# Design review: a minibinder against a bacterial CENP-V/GFA domain-containing protein

The starting design was a 63-residue, three-helix minibinder that lay against its target, a bacterial CENP-V/GFA domain-containing protein, mainly through helix 1 and the following loop.

Target: MKTYTVHCSCNRIELSLCGEPKARVICHCIDCRELLDGPFYPVTVWTDDTASVTRGESNLGIYQHPRLKMKKYFCTNCGEVLFNTNSVDWWAVPQWLIAKSHNNQLPRELTAVTHIFYEQRIVDVSDNLPKHLRGFSSPLFEG

Starting design: NGSEEEDERLIRKAVEEAQTMLMFTDGRASEKEIRKRLESMRGKLSPSAYARLRREIDRLLSQ

Here is the predicted structure of the unmutated complex.
Amino acid sequence: MKTYTVHCSCNRIELSLCGEPKARVICHCIDCRELLDGPFYPVTVWTDDTASVTRGESNLGIYQHPRLKMKKYFCTNCGEVLFNTNSVDWWAVPQWLIAKSHNNQLPRELTAVTHIFYEQRIVDVSDNLPKHLRGFSSPLFEG
Amino acid sequence: NGSEEEDERLIRKAVEEAQTMLMFTDGRASEKEIRKRLESMRGKLSPSAYARLRREIDRLLSQ
Repeated sequence: MKTYTVHCSCNRIELSLCGEPKARVICHCIDCRELLDGPFYPVTVWTDDTASVTRGESNLGIYQHPRLKMKKYFCTNCGEVLFNTNSVDWWAVPQWLIAKSHNNQLPRELTAVTHIFYEQRIVDVSDNLPKHLRGFSSPLFEG
Repeated sequence: NGSEEEDERLIRKAVEEAQTMLMFTDGRASEKEIRKRLESMRGKLSPSAYARLRREIDRLLSQ
């Protein structure tokens, strides 16, 4: 069983992520794009018993989306996003954060295996991954 | 018994899929996808297993 130690850029906050994530995806949905201010969200998902804050919880700020149940957790000193949650108390942790804490190289086993909500994309991605139009059981993009 | 094991496996997978989906989009969009998946399971599970899955999905969507 592997443990990934992850921290914000100023190193005040540390997370521990254990074992295998429940999902490894690139999400294109408008909610993720709005919350994270990005063109898409490469992310790993961890359950509440496999992810924890191990240091610096007092520096952890919370942004509650004004209309949705989504919350963004960030370092109040350096501003970096650590993870987000939704109506399920699981943690979505950005791949870029994990990569930064591992010499700017994402561990290979944490790379994305699929795109979801690809019909809501604002950029095309030319990788070889499956591209689900919506959720995991939805049709694949064919173009 | 093999059928019961398969039903349990399918329920766990469907619930986990729903939980994961609730991480990514608002509840209304996720609810539509999750309920569509639930309906597709009706013919794949015994009636009692389907009722259990429906109850669990209802619980997740009420959070």

Binder M23 rested on target T85, W90, W91 and A92, while binder F24 sat among target V25, C27, C32, V43, V45 and I116. Binder E17, T20 and M21 gathered around target F136, and binder E16 and E33 formed salt bridges with target K22 and R134, respectively. All structures and outcomes here were computed, and none was tested experimentally.

## 1. M21→H + M23→F

With M21→H + M23→F, predicted association with the target seemed to deteriorate. Binder M21 had touched target F117, G135 and F136, and binder M23 the patch around target W90. The variant could not be placed reliably, leaving its contacts unknown, and the starting sequence remained the working design.

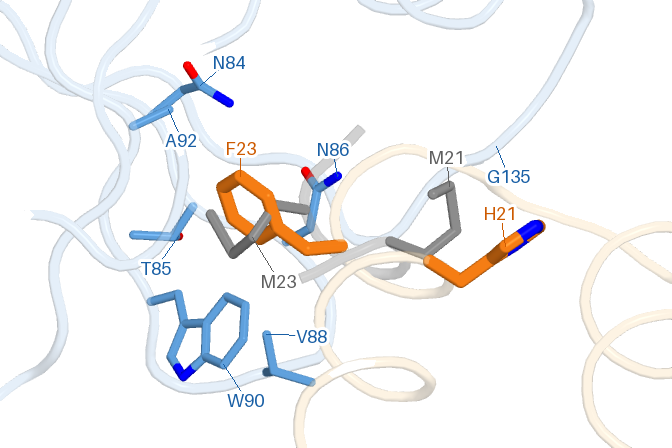
M23→F and M21→H near target N86, W90, A92 and G135, with old side chains gray, new ones orange and target residues blue. Dashes in these pictures mark polar contacts in a single prediction; the description keeps to bonds found in a majority of the models.

## 2. E17→D + T25→Q + S62→A

E17→D + T25→Q + S62→A likely made a poorer binder than the working design. Binder E17 and T25 had hydrogen-bonded to target S137 and D31, respectively, while S62 in helix 3 had no lasting contact. No dependable binding position emerged to explain the loss.

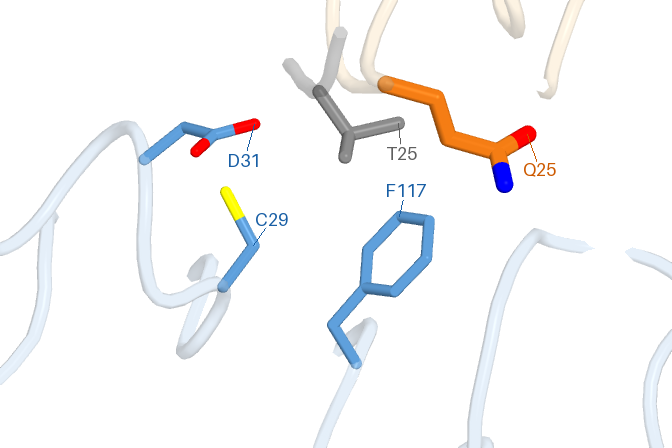
T25→Q beside target C29, D31 and F117.

## 3. E17→Q + F24→Y + R37→K

For the E17→Q + F24→Y + R37→K variant, predicted binding deteriorated, and its placement was uncertain. Tyrosine may have brought an unwelcome hydroxyl into the nonpolar pocket around binder F24. However, binder E17 and, marginally, R37 had both touched target S137, so the cause was not isolated.

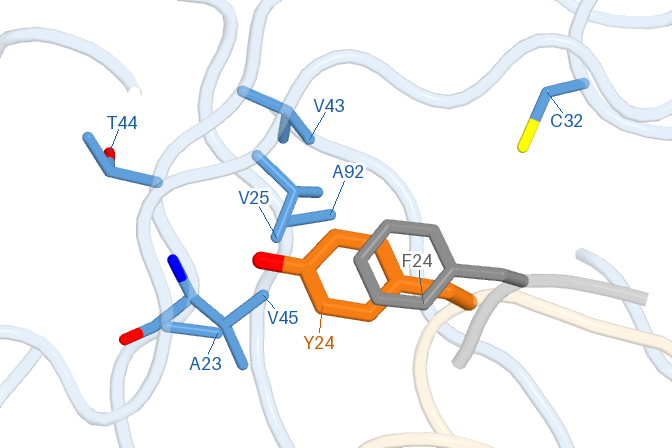
F24→Y laid onto the earlier pose, among target V25, C32, V43 and V45.

## 4. E16→F + M23→F + T25→Q

The E16→F + M23→F + T25→Q variant was a keeper, predicted to bind better. Binder F16 exchanged the salt bridge to target K22 for packing against target W90 and F136. Binder F23 kept most of methionine's partners and added target V88 and N86, including a backbone hydrogen bond to the latter. Binder Q25 stayed on target F117 without threonine's bond to target D31.

Elsewhere, binder F24 reached target F117, and binder M21 lost its packing. Aromatic contact plausibly outweighed these losses, though no edit could be credited alone. All three entered the working design.

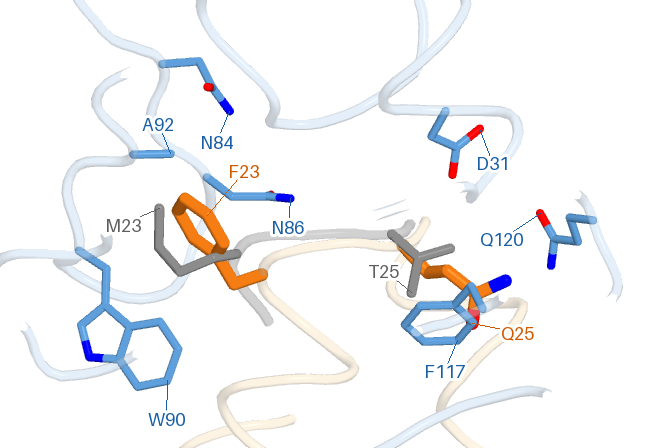
M23→F and T25→Q with target D31, N86, W90 and F117.

## 5. Q19→R + Q25→K

In the modelled complex, Q19→R + Q25→K bound far less favorably than the working design. Binder R19 stayed on target V88 and W90 and gained a salt bridge to target D89, while binder K25 still met target F117. Binder D26, however, lost its backbone hydrogen bond to target D31, which suggested a less well seated loop.

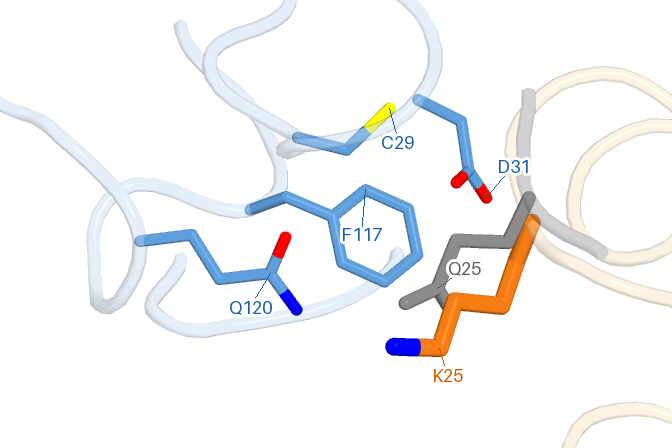
Q25→K near target C29, D31, F117 and Q120.

## 6. Q19→L + T20→V

With Q19→L + T20→V, the binder was predicted to underperform the working design. Binder L19 kept target V88 and W90, and binder V20 touched target W90 as well as F136. Binder E33 gained packing against target R134, while binder F24 lost target F117. These mixed changes did not explain the decline.

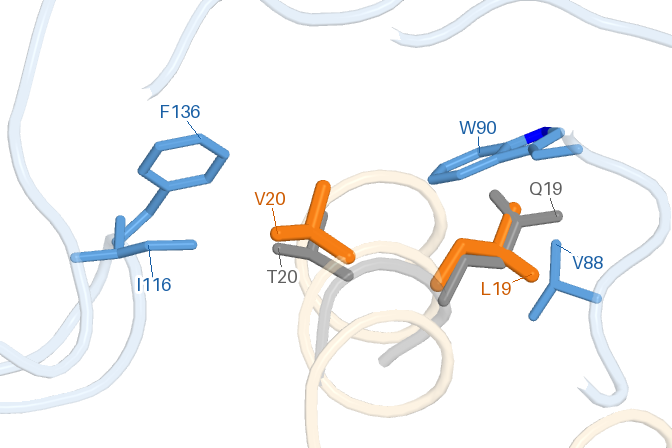
T20→V and Q19→L against target V88, W90 and F136.

## 7. E17→L + L22→Y

With E17→L + L22→Y, modelled association seemed to deteriorate sharply. Binder E17 had leaned on target F136, and binder L22 had made a backbone hydrogen bond to target N86. The variant had no reliable pose, so the effects of lost charge and added bulk remained unresolved.

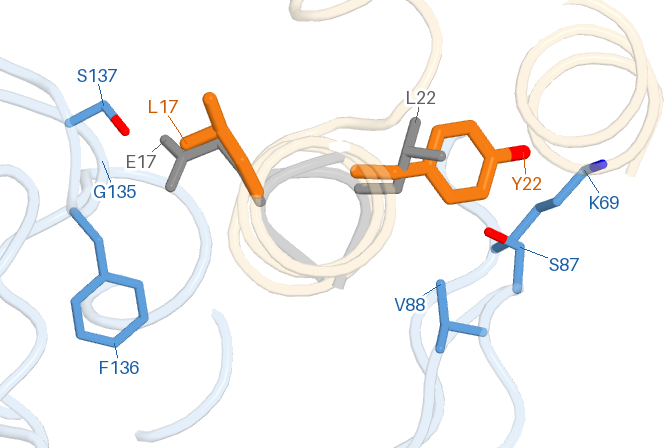
E17→L and L22→Y overlaid on the earlier pose, near target S87, V88, F136 and S137.

## 8. Q19→F + F24→L

Q19→F + F24→L gave what was expected to be a much poorer binder, with no settled placement. Leucine may have underfilled the pocket around target V25, V43 and V45, but the new ring at binder position 19, previously beside target V88 and W90, could also have contributed.

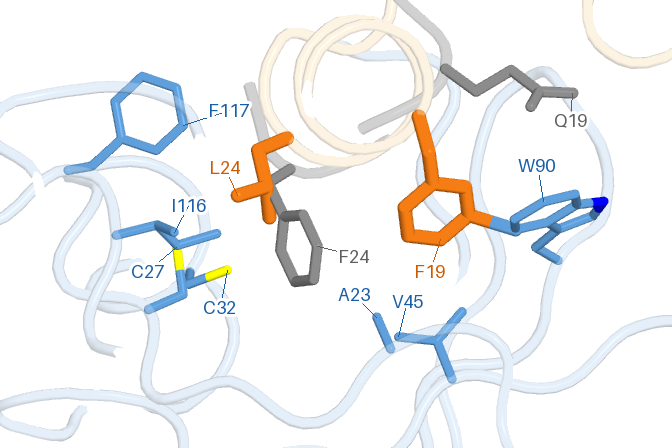
F24→L and Q19→F with target C27, V45, W90 and I116.

## 9. E17→D + G27→P

For the E17→D + G27→P variant, computed binding improved. The shorter binder D17 hydrogen-bonded to target S137 instead of resting on target F136, and binder F24 lost target F117. Like the glycine before it, binder P27 made no persistent contact, but it may have stiffened the start of helix 2. Both edits were carried forward, although E17→D had belonged to a losing combination in step 2.

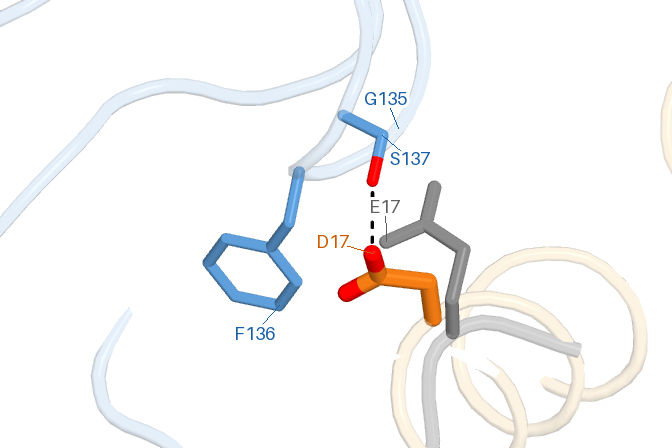
E17→D beside target G135, F136 and S137.

## 10. L22→Q + Q63→K

The L22→Q + Q63→K variant was dropped, with weaker predicted binding. Binder positions 22 and 63 kept their backbone hydrogen bonds to target N86 and K69, respectively, so the contacts offered no explanation.

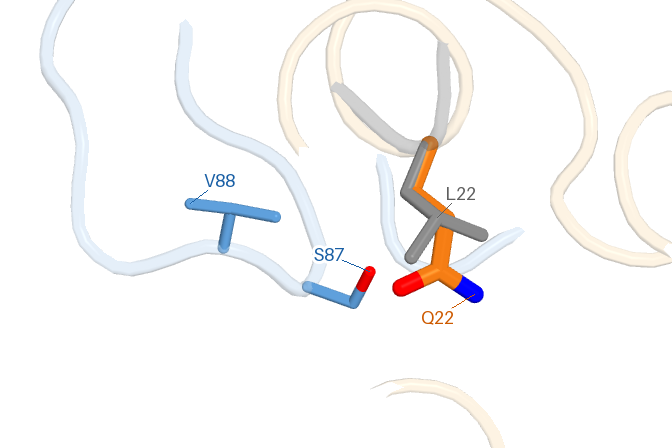
L22→Q near target S87 and V88.

## 11. K13→P + F23→Y

In the computed complex, K13→P + F23→Y bound far less favorably than the working design. Binder Y23 added hydrogen bonds to the backbone of target N84 and A92 but lost target V88, and binder D17 gained bonds to the backbone of target F136 and S137. Binder K13 had only grazed target S137, and P13 had no stable contact. Proline may have disrupted helix 1, or burying the tyrosine hydroxyl may have cost more than its bonds repaid.

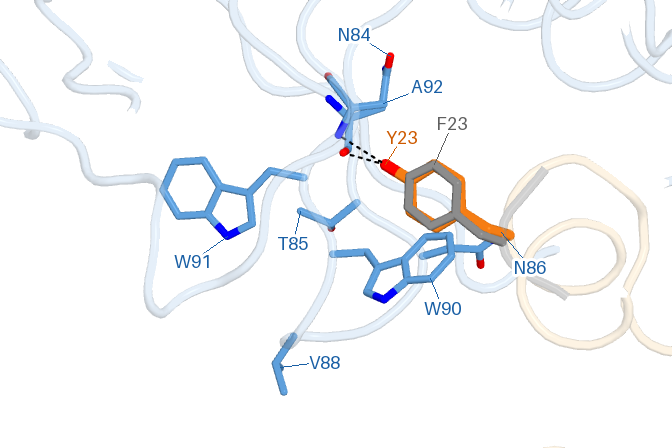
F23→Y among target N84, V88, W90 and A92.

## 12. F24→L + R37→L

With F24→L + R37→L, the binder fell far short of the working design in prediction. Binder L24 retained only target C27 and C32, losing target V25, V43, V45 and I116, consistent with an underfilled pocket. Binder L37 also gave up arginine's hydrogen bond to the backbone of target S137. Removing a positive charge near target R134 and extending binder D17's contacts to target G135 and F136 did not compensate.

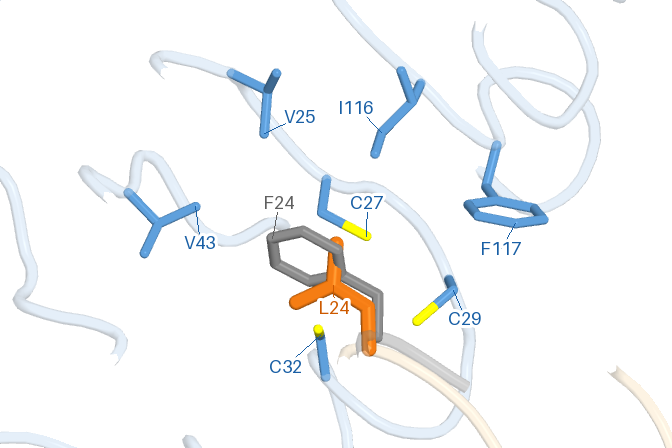
F24→L among target V25, C27, C32, V43 and I116.

## 13. M21→H + F23→H + R28→E

With M21→H + F23→H + R28→E, predicted association seemed to weaken greatly. Binder H21 touched target F117, as M21 by then did, while binder H23 lost packing against target N86 and V88. Binder position 28 had no steady partner before or after, yet binder E33 lost its salt bridge to target R134. The smaller, more polar ring at 23 was one plausible cause.

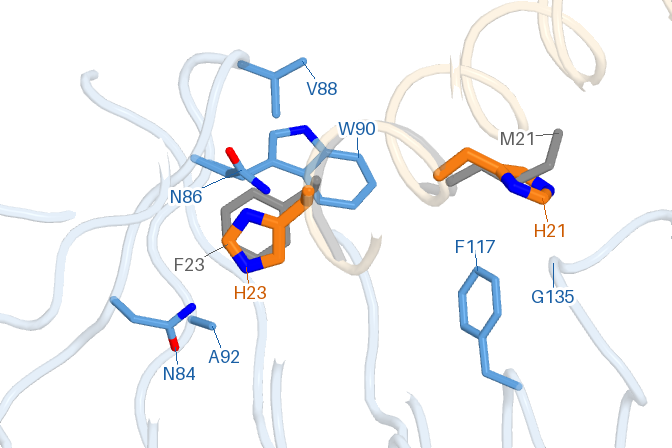
F23→H and M21→H near target N86, V88, W90 and F117.

## 14. L22→S + F24→E

L22→S + F24→E was predicted to give a far poorer binder, and no trustworthy pose emerged. Burying a carboxylate in the nonpolar pocket that had held binder F24 would probably be costly. Serine might also have loosened helix 1 where it bonded to target N86.

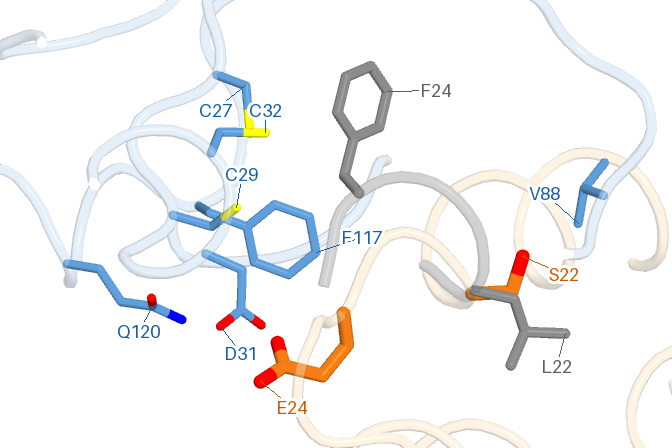
F24→E and L22→S laid onto the earlier pose, with target C27, C32, V88 and F117.

## 15. F23→T + F24→W + Q25→Y

For the F23→T + F24→W + Q25→Y variant, modelled binding deteriorated severely, leaving its contacts uncertain. The step replaced both central phenylalanines and binder Q25, which by then touched target C29 and F117 and hydrogen-bonded to target Q120. Threonine may have been too small for its site and tryptophan too large.

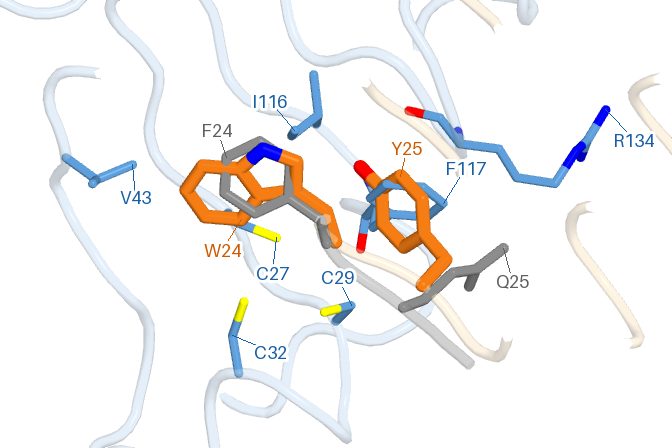
F24→W and Q25→Y overlaid on the earlier pose, near target C27, C29, V43 and F117.

## 16. Q19→K + T20→V

The Q19→K + T20→V variant was kept, with better predicted binding. Binder K19 stayed against target V88 and W90, binder V20 bridged target W90 and F136, and binder E33 gained packing against target R134. The same valine had lost alongside leucine in step 6. Lysine's long chain and water-compatible tip may have suited position 19 better, although binder positions 17 and 27 had also changed in between.

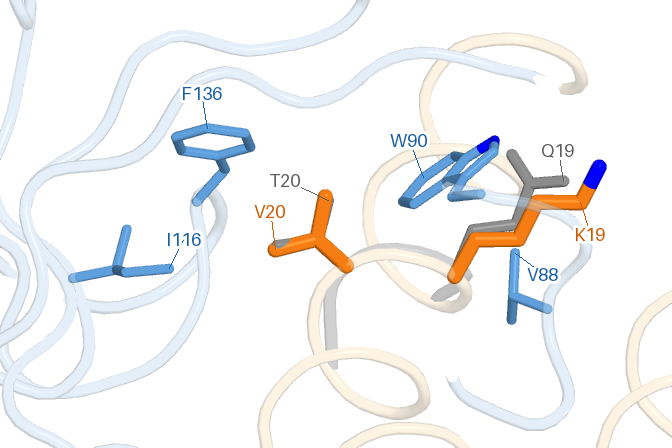
T20→V and Q19→K against target V88, W90 and F136.

## The final design

The best design combined E16→F + E17→D + Q19→K + T20→V + M23→F + T25→Q + G27→P. It was predicted to bind far better than the start, with a confidently modelled interface.

Final design: NGSEEEDERLIRKAVFDAKVMLFFQDPRASEKEIRKRLESMRGKLSPSAYARLRREIDRLLSQ

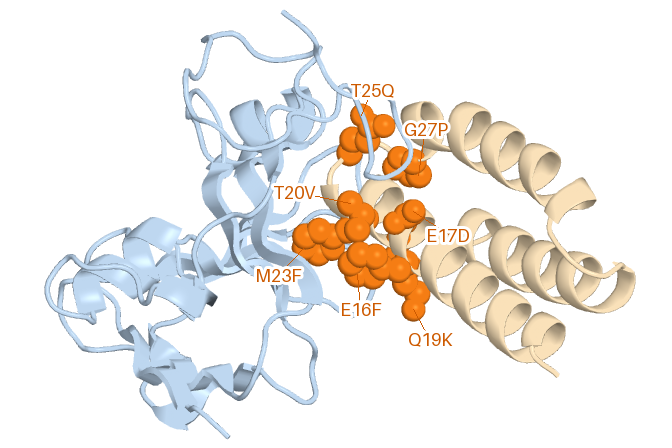
The final complex, with the target pale blue, the binder pale orange and side chains that differ from the start as orange spheres.

## What this target wants

The predictions favored phenylalanines at binder positions 23 and 24, the first against target V88, W90 and A92, the second in the pocket around target V25, V43, V45 and I116. Beside them, they favored aromatic F16 and small, nonpolar V20 on the binder, covering target W90 and F136, with lysine at binder position 19 and proline at 27. These gains all came in combinations.

Polar contacts surrounded that core: binder D17 to target S137, binder Q25 to target Q120, and binder E33 to target R134. Backbone hydrogen bonds tied the binder to target N86, D31 and K69.

The predictions argued against smaller, larger or more polar replacements for binder F23 and F24, histidine at 21, replacing L22, and proline within helix 1, though each was tried only alongside other edits. An added hydrogen bond or salt bridge was no assurance of better predicted binding.